User: The target is glutaredoxin.

Target sequence: MQPVEIYSSPLCGFCHAAKRLLKQKGVNFSEINVLAQPARKSEMLKRANGRHTVPQIFVGKTHVGGYDELSALERAGKLDALLGK

Starting binder sequence: SRIKEIEQRMIFAKENGSEEASNRFEEEILKYAREGSEKEIDEAADLVVRLSDDEPTKSWIKYLKASKDKNFQLLSKFVRSKYRIKRILENQ

Model: All structures and binding outcomes here are computed, and none is backed by experiment.

User: How does the binder mutation Ser18 to Val affect binding strength?

Model: Predicted binding strength drops sharply. Ser18 sits in a loop and only grazes the target's Phe14, yet with valine the binder has no reliable docked position. The branched side chain may suit the loop poorly, though the contacts don't establish a cause.

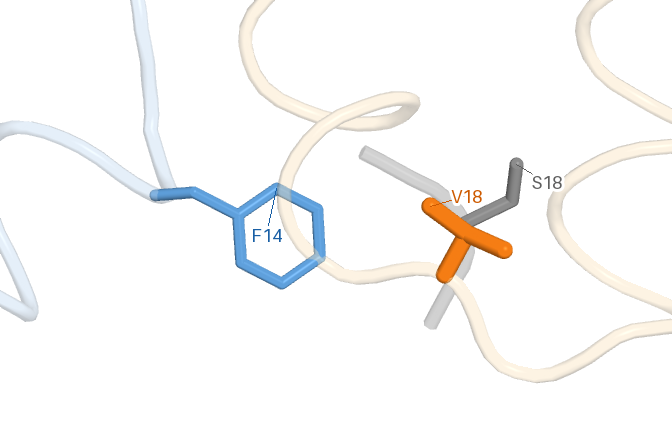
Ser18 to Val near the target's Phe14, overlaid on the earlier pose, with the old side chain gray, the new one orange and target residues blue. Only one of the repeated predictions is pictured each time, with dashes for its possible hydrogen bonds; the text goes by what most predictions agree on, which may be fewer bonds.

User: Would Asn23 to Gln together with Glu26 to Tyr improve on the working design?

Model: No, a large setback is predicted. In the binder's second helix, Asn23 rests against the target's Thr53 and hydrogen-bonds to its Val54 backbone, while Glu26 touches Leu11 and bonds to the Cys12 backbone. The variant cannot be placed with confidence, and either mutation could be responsible.

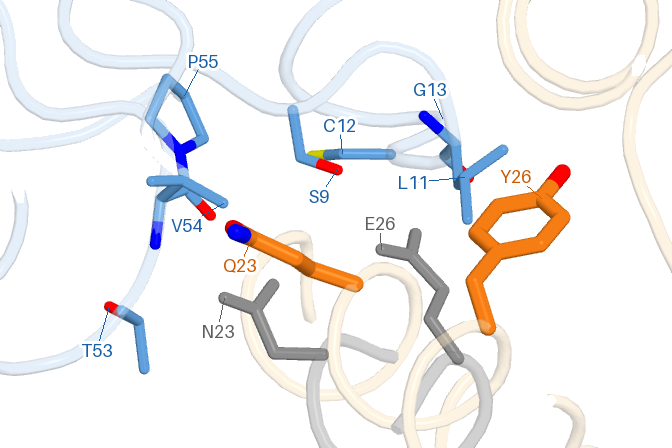
Asn23 to Gln and Glu26 to Tyr, overlaid on the earlier pose near the target's Leu11, Cys12, Thr53 and Val54.

User: How does Asn23 to Ser alter the interaction?

Model: The predicted interaction is diminished, and the binder's placement becomes uncertain. Serine is polar too, but may be too short to reach the target's Thr53 and Val54 as asparagine does.

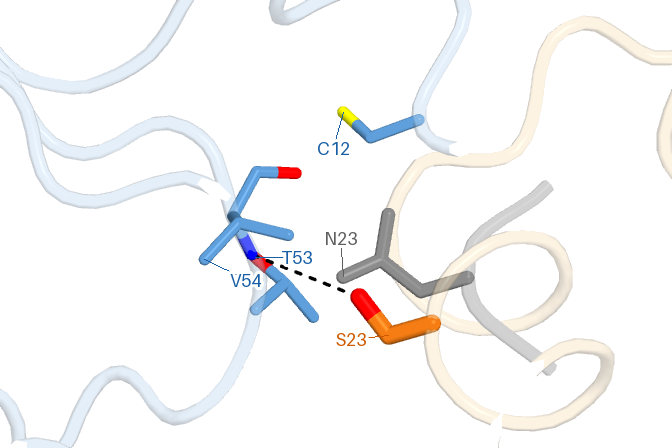
Asn23 to Ser beside the target's Cys12, Thr53 and Val54.

User: What is the impact of Ser59 to Asp with Trp60 to Phe?

Model: Predicted binding strength increases, and this becomes the working design. Both positions lie in the binder's fourth helix. Asp59 keeps serine's contact with the target's Pro10, adds His16 and forms a salt bridge with Lys19, though it also approaches the like-charged Glu31. Phe60 touches Pro10 as well as Leu11, which tryptophan already reached. The smaller ring may fit this nonpolar loop better, but the two effects cannot be separated.

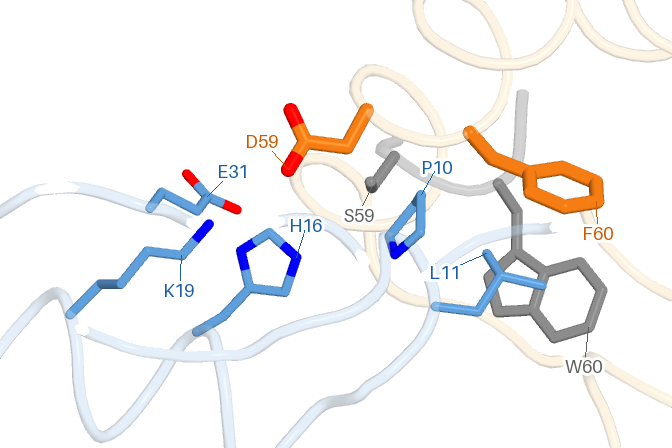
Ser59 to Asp and Trp60 to Phe with the target's Pro10, Leu11, His16, Lys19 and Glu31.

User: Would switching to a Glu19 to Tyr variant be an improvement?

Model: No, it is predicted to be a lateral move, so Glu19 stays. In the second helix, glutamate lies against the target's Phe14. Tyrosine does too, while also touching Thr53 and hydrogen-bonding to Asp68 and the backbone of Tyr67 and Asp68. The added contacts bring no clear benefit.

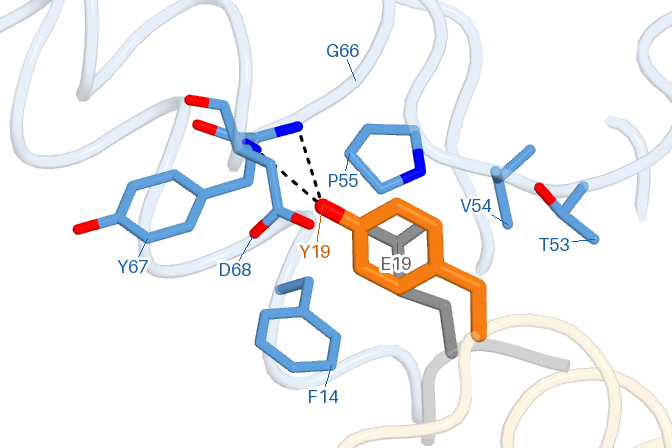
Glu19 to Tyr among the target's Phe14, Thr53, Tyr67 and Asp68.

User: What does Glu26 to Leu do to the interaction?

Model: It is diminished in the prediction. In the working design, Glu26 hydrogen-bonds to the target's Ser9 and the Leu11 backbone, and lies against Leu11 and Leu35. Leucine retains only the nonpolar contact with Leu11. Despite its greasy neighbors, this spot seems to need a polar tip.

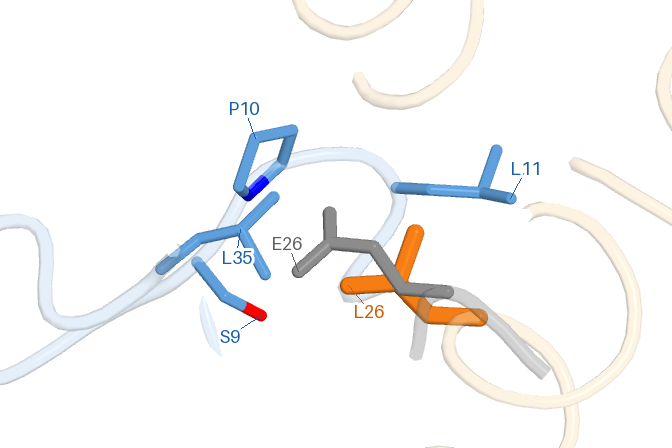
Glu26 to Leu beside the target's Ser9, Leu11 and Leu35.

User: How do Glu20 to Gln and Asn23 to Trp together affect binding strength?

Model: Predicted strength is essentially unaffected, and neither is kept. Position 20, also in the second helix, trades a hydrogen bond to the target's His52 for contact with Thr53. Trp23 gives up asparagine's Val54 backbone bond for one to the His52 backbone, and spreads across Val34, Lys41 and Val54. The broad ring may make up for what is lost.

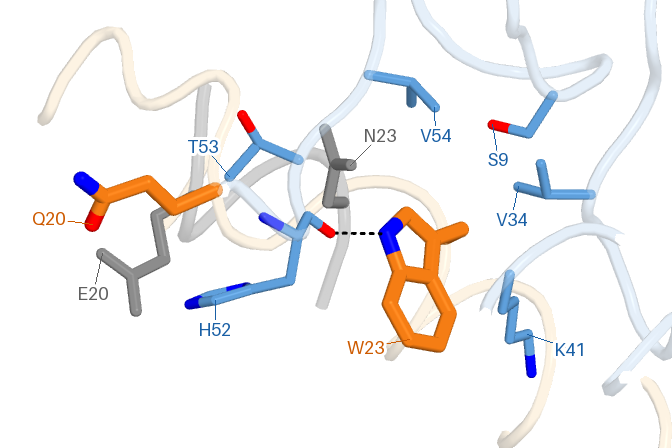
Glu20 to Gln and Asn23 to Trp with the target's Val34, Lys41, His52, Thr53 and Val54.

User: Would Glu26 to Asn plus Tyr63 to Phe give a better binder?

Model: No, the predicted setback is large, with no dependable binding pose. The variant shortens the side chain that bonds to the target's Ser9 and Leu11, and removes the hydroxyl from Tyr63, which meets the target's Pro10 and Asn33 from the fourth helix. This pair alone cannot show which matters.

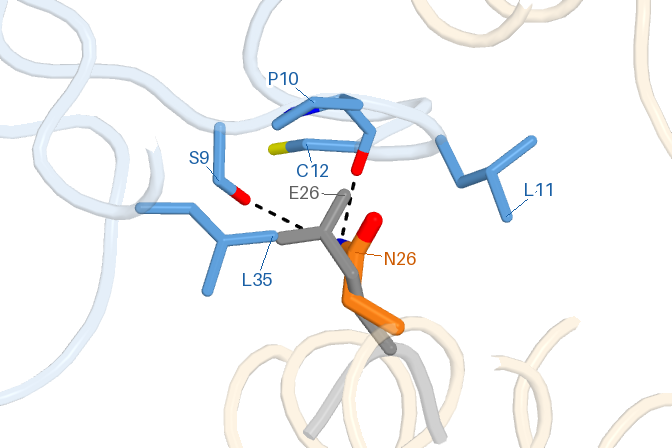
Glu26 to Asn near the target's Ser9, Leu11 and Leu35.

User: How does Arg9 to Ile change the interaction?

Model: The predicted interaction is enhanced, and Ile9 joins the working design. Neither side chain at this first-helix position makes lasting contact with the target. Elsewhere, the binder's Asp59 gains a hydrogen bond to His16 and its Tyr63 reaches Leu35, while its Glu27 loses a salt bridge to Lys41 and its Phe60 leaves Pro10. The benefit is presumably indirect, perhaps through how the binder's helices settle together.

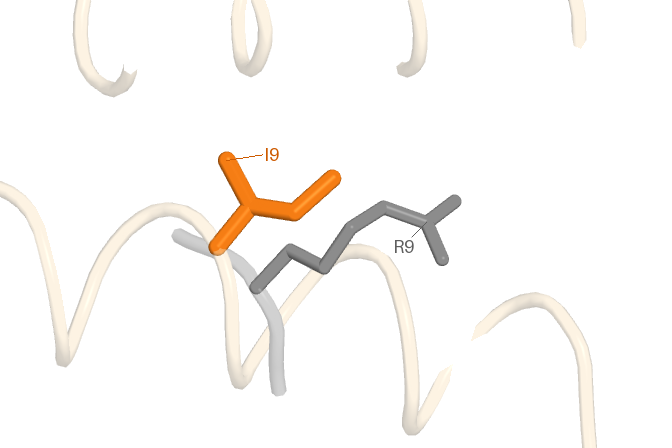
Arg9 to Ile, with no target residue close enough to draw.

User: What is the impact of Glu26 to Tyr by itself?

Model: Predicted binding strength falls steeply, and no trustworthy pose emerges. A bulky ring probably cannot reproduce glutamate's bonds to the target's Ser9 and Leu11. This mutation could therefore account for the earlier drop seen alongside Gln23.

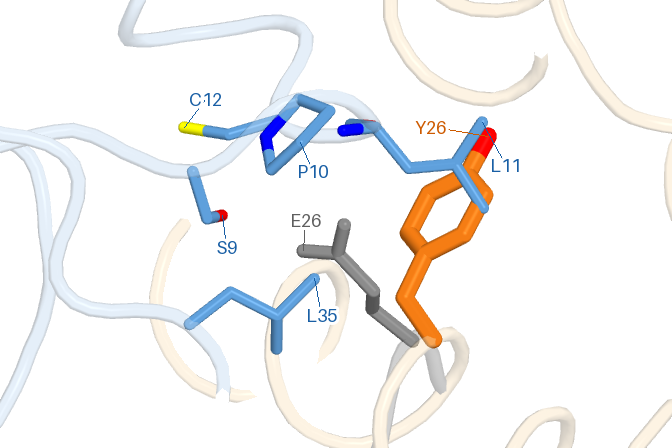
Glu26 to Tyr, overlaid on the earlier pose near the target's Ser9, Leu11 and Leu35.

User: Would Thr57 to Ile with Asp59 to Ser improve on the working design?

Model: Yes, an improvement is predicted, and both carry forward. In the fourth helix, Ile57 only brushes the target's Leu11, as threonine did. Restoring Ser59 keeps the Pro10 contact but gives up the packing and hydrogen bond with His16. The contacts don't explain the gain, though they suggest aspartate is dispensable here.

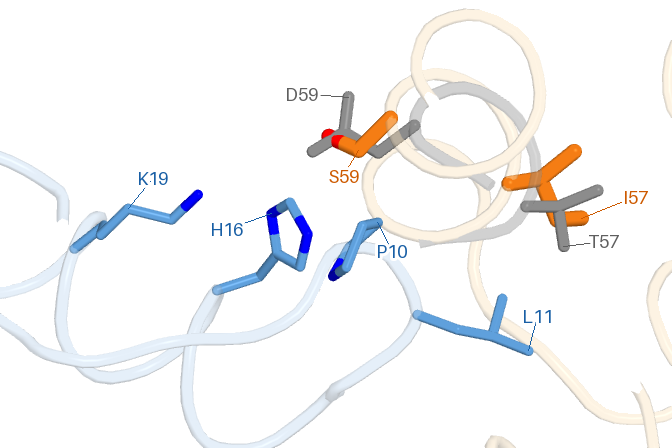
Thr57 to Ile and Asp59 to Ser with the target's Pro10, Leu11, His16 and Lys19.

User: How does Glu26 to Asn alone alter the interaction?

Model: The predicted interaction is greatly diminished. Asparagine still bonds to the target's Ser9 and touches Leu11, but loses the Leu11 backbone bond and the Leu35 contact. The binder's Phe25 also slips off Leu11. A shorter, neutral side chain apparently cannot do glutamate's whole job.

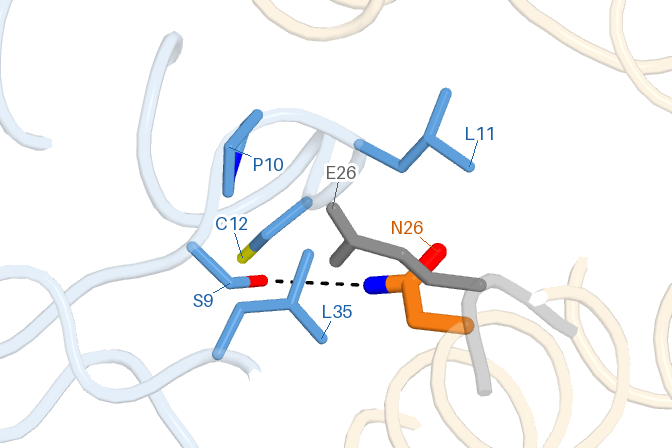
Glu26 to Asn beside the target's Ser9, Leu11 and Leu35.

User: What do Phe25 to Tyr and Ser52 to Leu do to binding strength?

Model: Together they lower it sharply in the prediction. Phe25, in the second helix, sits against the target's Leu11, whereas tyrosine hardly reaches it. At loop position 52, leucine makes fuller contact with Leu11 than serine did. The added hydroxyl may be unwelcome in this nonpolar patch, or leucine may crowd it.

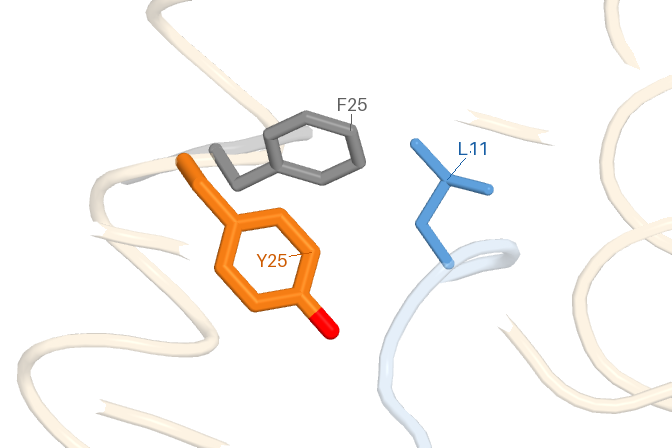
Phe25 to Tyr beside the target's Leu11.

User: Would the binder be better off with Asp69 to Asn?

Model: Yes, it is predicted to improve, and Asn69 is kept. This loop position has no persistent target contact before or after. Elsewhere, the binder's Glu19 gains a bond to the target's Asp68 backbone while nearing the like-charged Glu69, and the binder's Leu30 leaves Leu35. These shifts give no clear explanation.

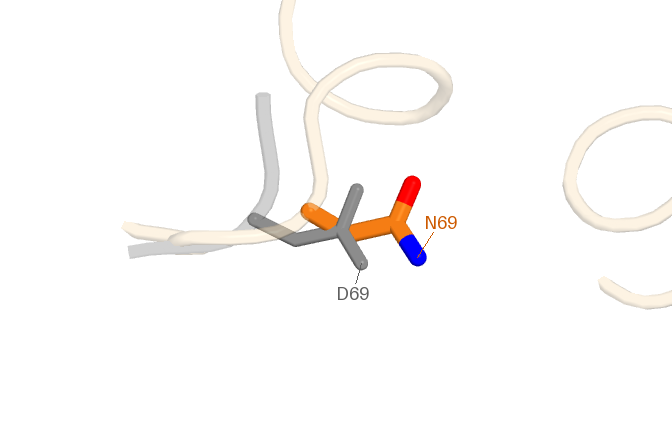
Asp69 to Asn, with no target residue near enough to show.

User: How does Glu26 to Gln change the interaction?

Model: The predicted interaction is diminished. Glutamine matches glutamate's length and keeps the bonds to the target's Ser9 and Leu11 backbone, though it loses contact with Leu35. This suggests that charge matters as well as reach, since a carboxylate accepts hydrogen bonds more strongly than an amide.

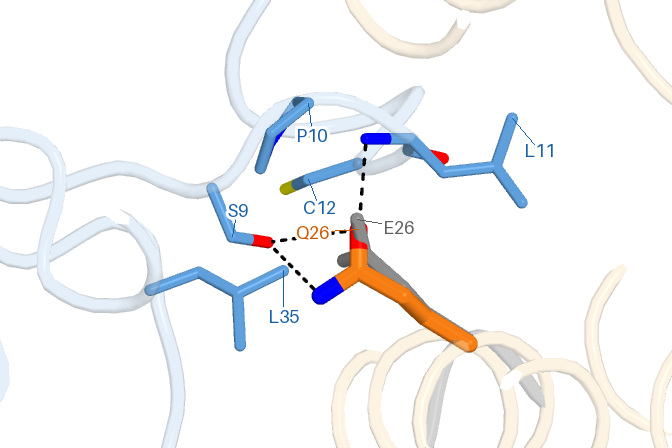
Glu26 to Gln beside the target's Ser9, Leu11 and Leu35.

User: What is the impact of Pro56 to Lys?

Model: Predicted binding strength decreases greatly. Pro56, early in the fourth helix, nestles against the target's Leu11 and His16, while lysine keeps only Leu11. Farther away, the binder's Glu19 loses its bonds to the target's Tyr67 and Asp68 backbone. New salt bridges elsewhere don't compensate, so proline's compact, rigid ring may help seat the binder.

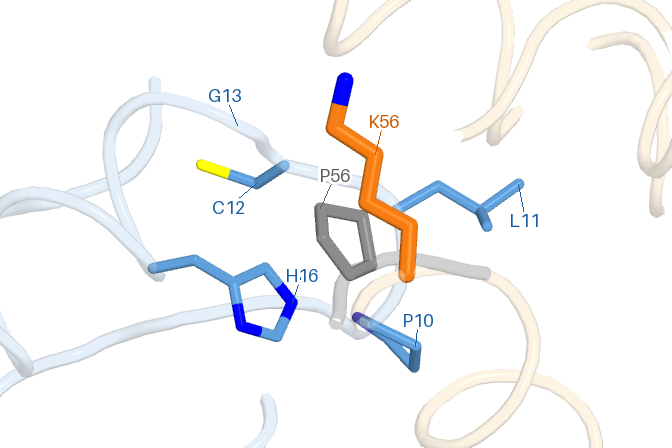
Pro56 to Lys with the target's Pro10, Leu11 and His16.

User: Would Ile57 to Tyr improve on the working design?

Model: No, a large setback is predicted. Isoleucine only skims the target's Leu11, and tyrosine makes no stable target contact. So small a loss hardly explains the drop, but the large ring may disturb the binder's own packing.

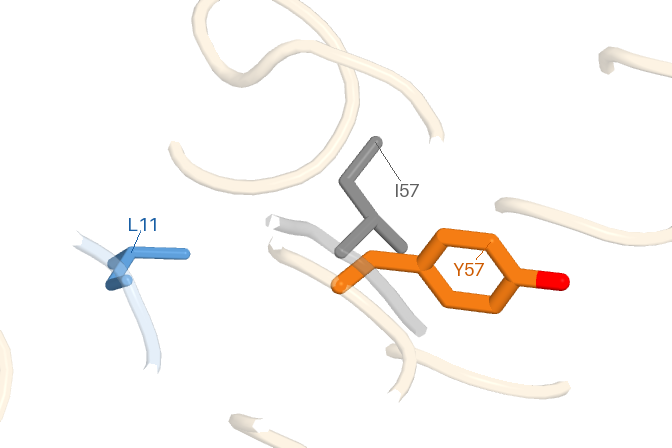
Ile57 to Tyr near the target's Leu11.

User: Which design comes out best, and what does this target want from a binder?

Model: The best combines Arg9 to Ile, Thr57 to Ile, Trp60 to Phe and Asp69 to Asn. It is predicted to bind far better than the starting design, with a confidently modelled interface.

Final sequence: SRIKEIEQIMIFAKENGSEEASNRFEEEILKYAREGSEKEIDEAADLVVRLSDDEPIKSFIKYLKASKNKNFQLLSKFVRSKYRIKRILENQ

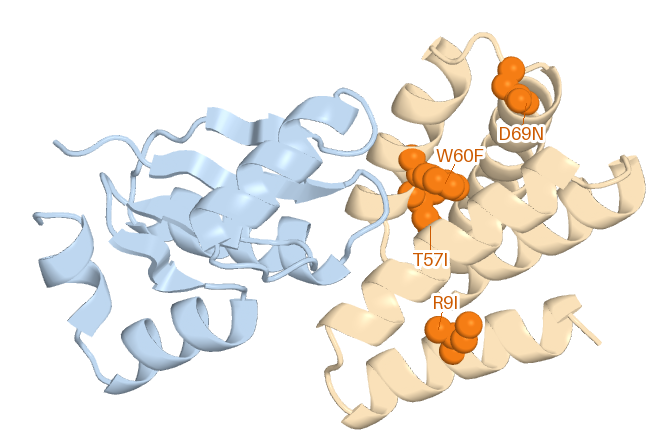
The final complex, with the target pale blue, the binder pale orange and side chains that differ from the start shown as orange spheres.

The predictions favor a nonpolar surround for the target's Pro10 and Leu11. The binder's Phe25, Val48, Pro56 and Phe60 gather around Leu11, while Ser59 and Tyr63 cover Pro10. Beside them, position 26 prefers glutamate, with the reach and charge to bond to the target's Ser9 and Leu11 backbone. Leucine, glutamine, asparagine and tyrosine all fare worse.

Along the second helix, the binder's Asn23 bonds to the target's Val54 backbone, and its Glu19 lies against Phe14 and bonds to the Tyr67 and Asp68 backbone. These positions appear more forgiving, accepting Tyr19, or Trp23 paired with Gln20, without gain. Away from the interface, the predictions favor Ile9 and Asn69. They argue against Val18, Ser23, Lys56, Tyr57 and the pairing of Tyr25 with Leu52, and against assuming that more contacts mean tighter binding.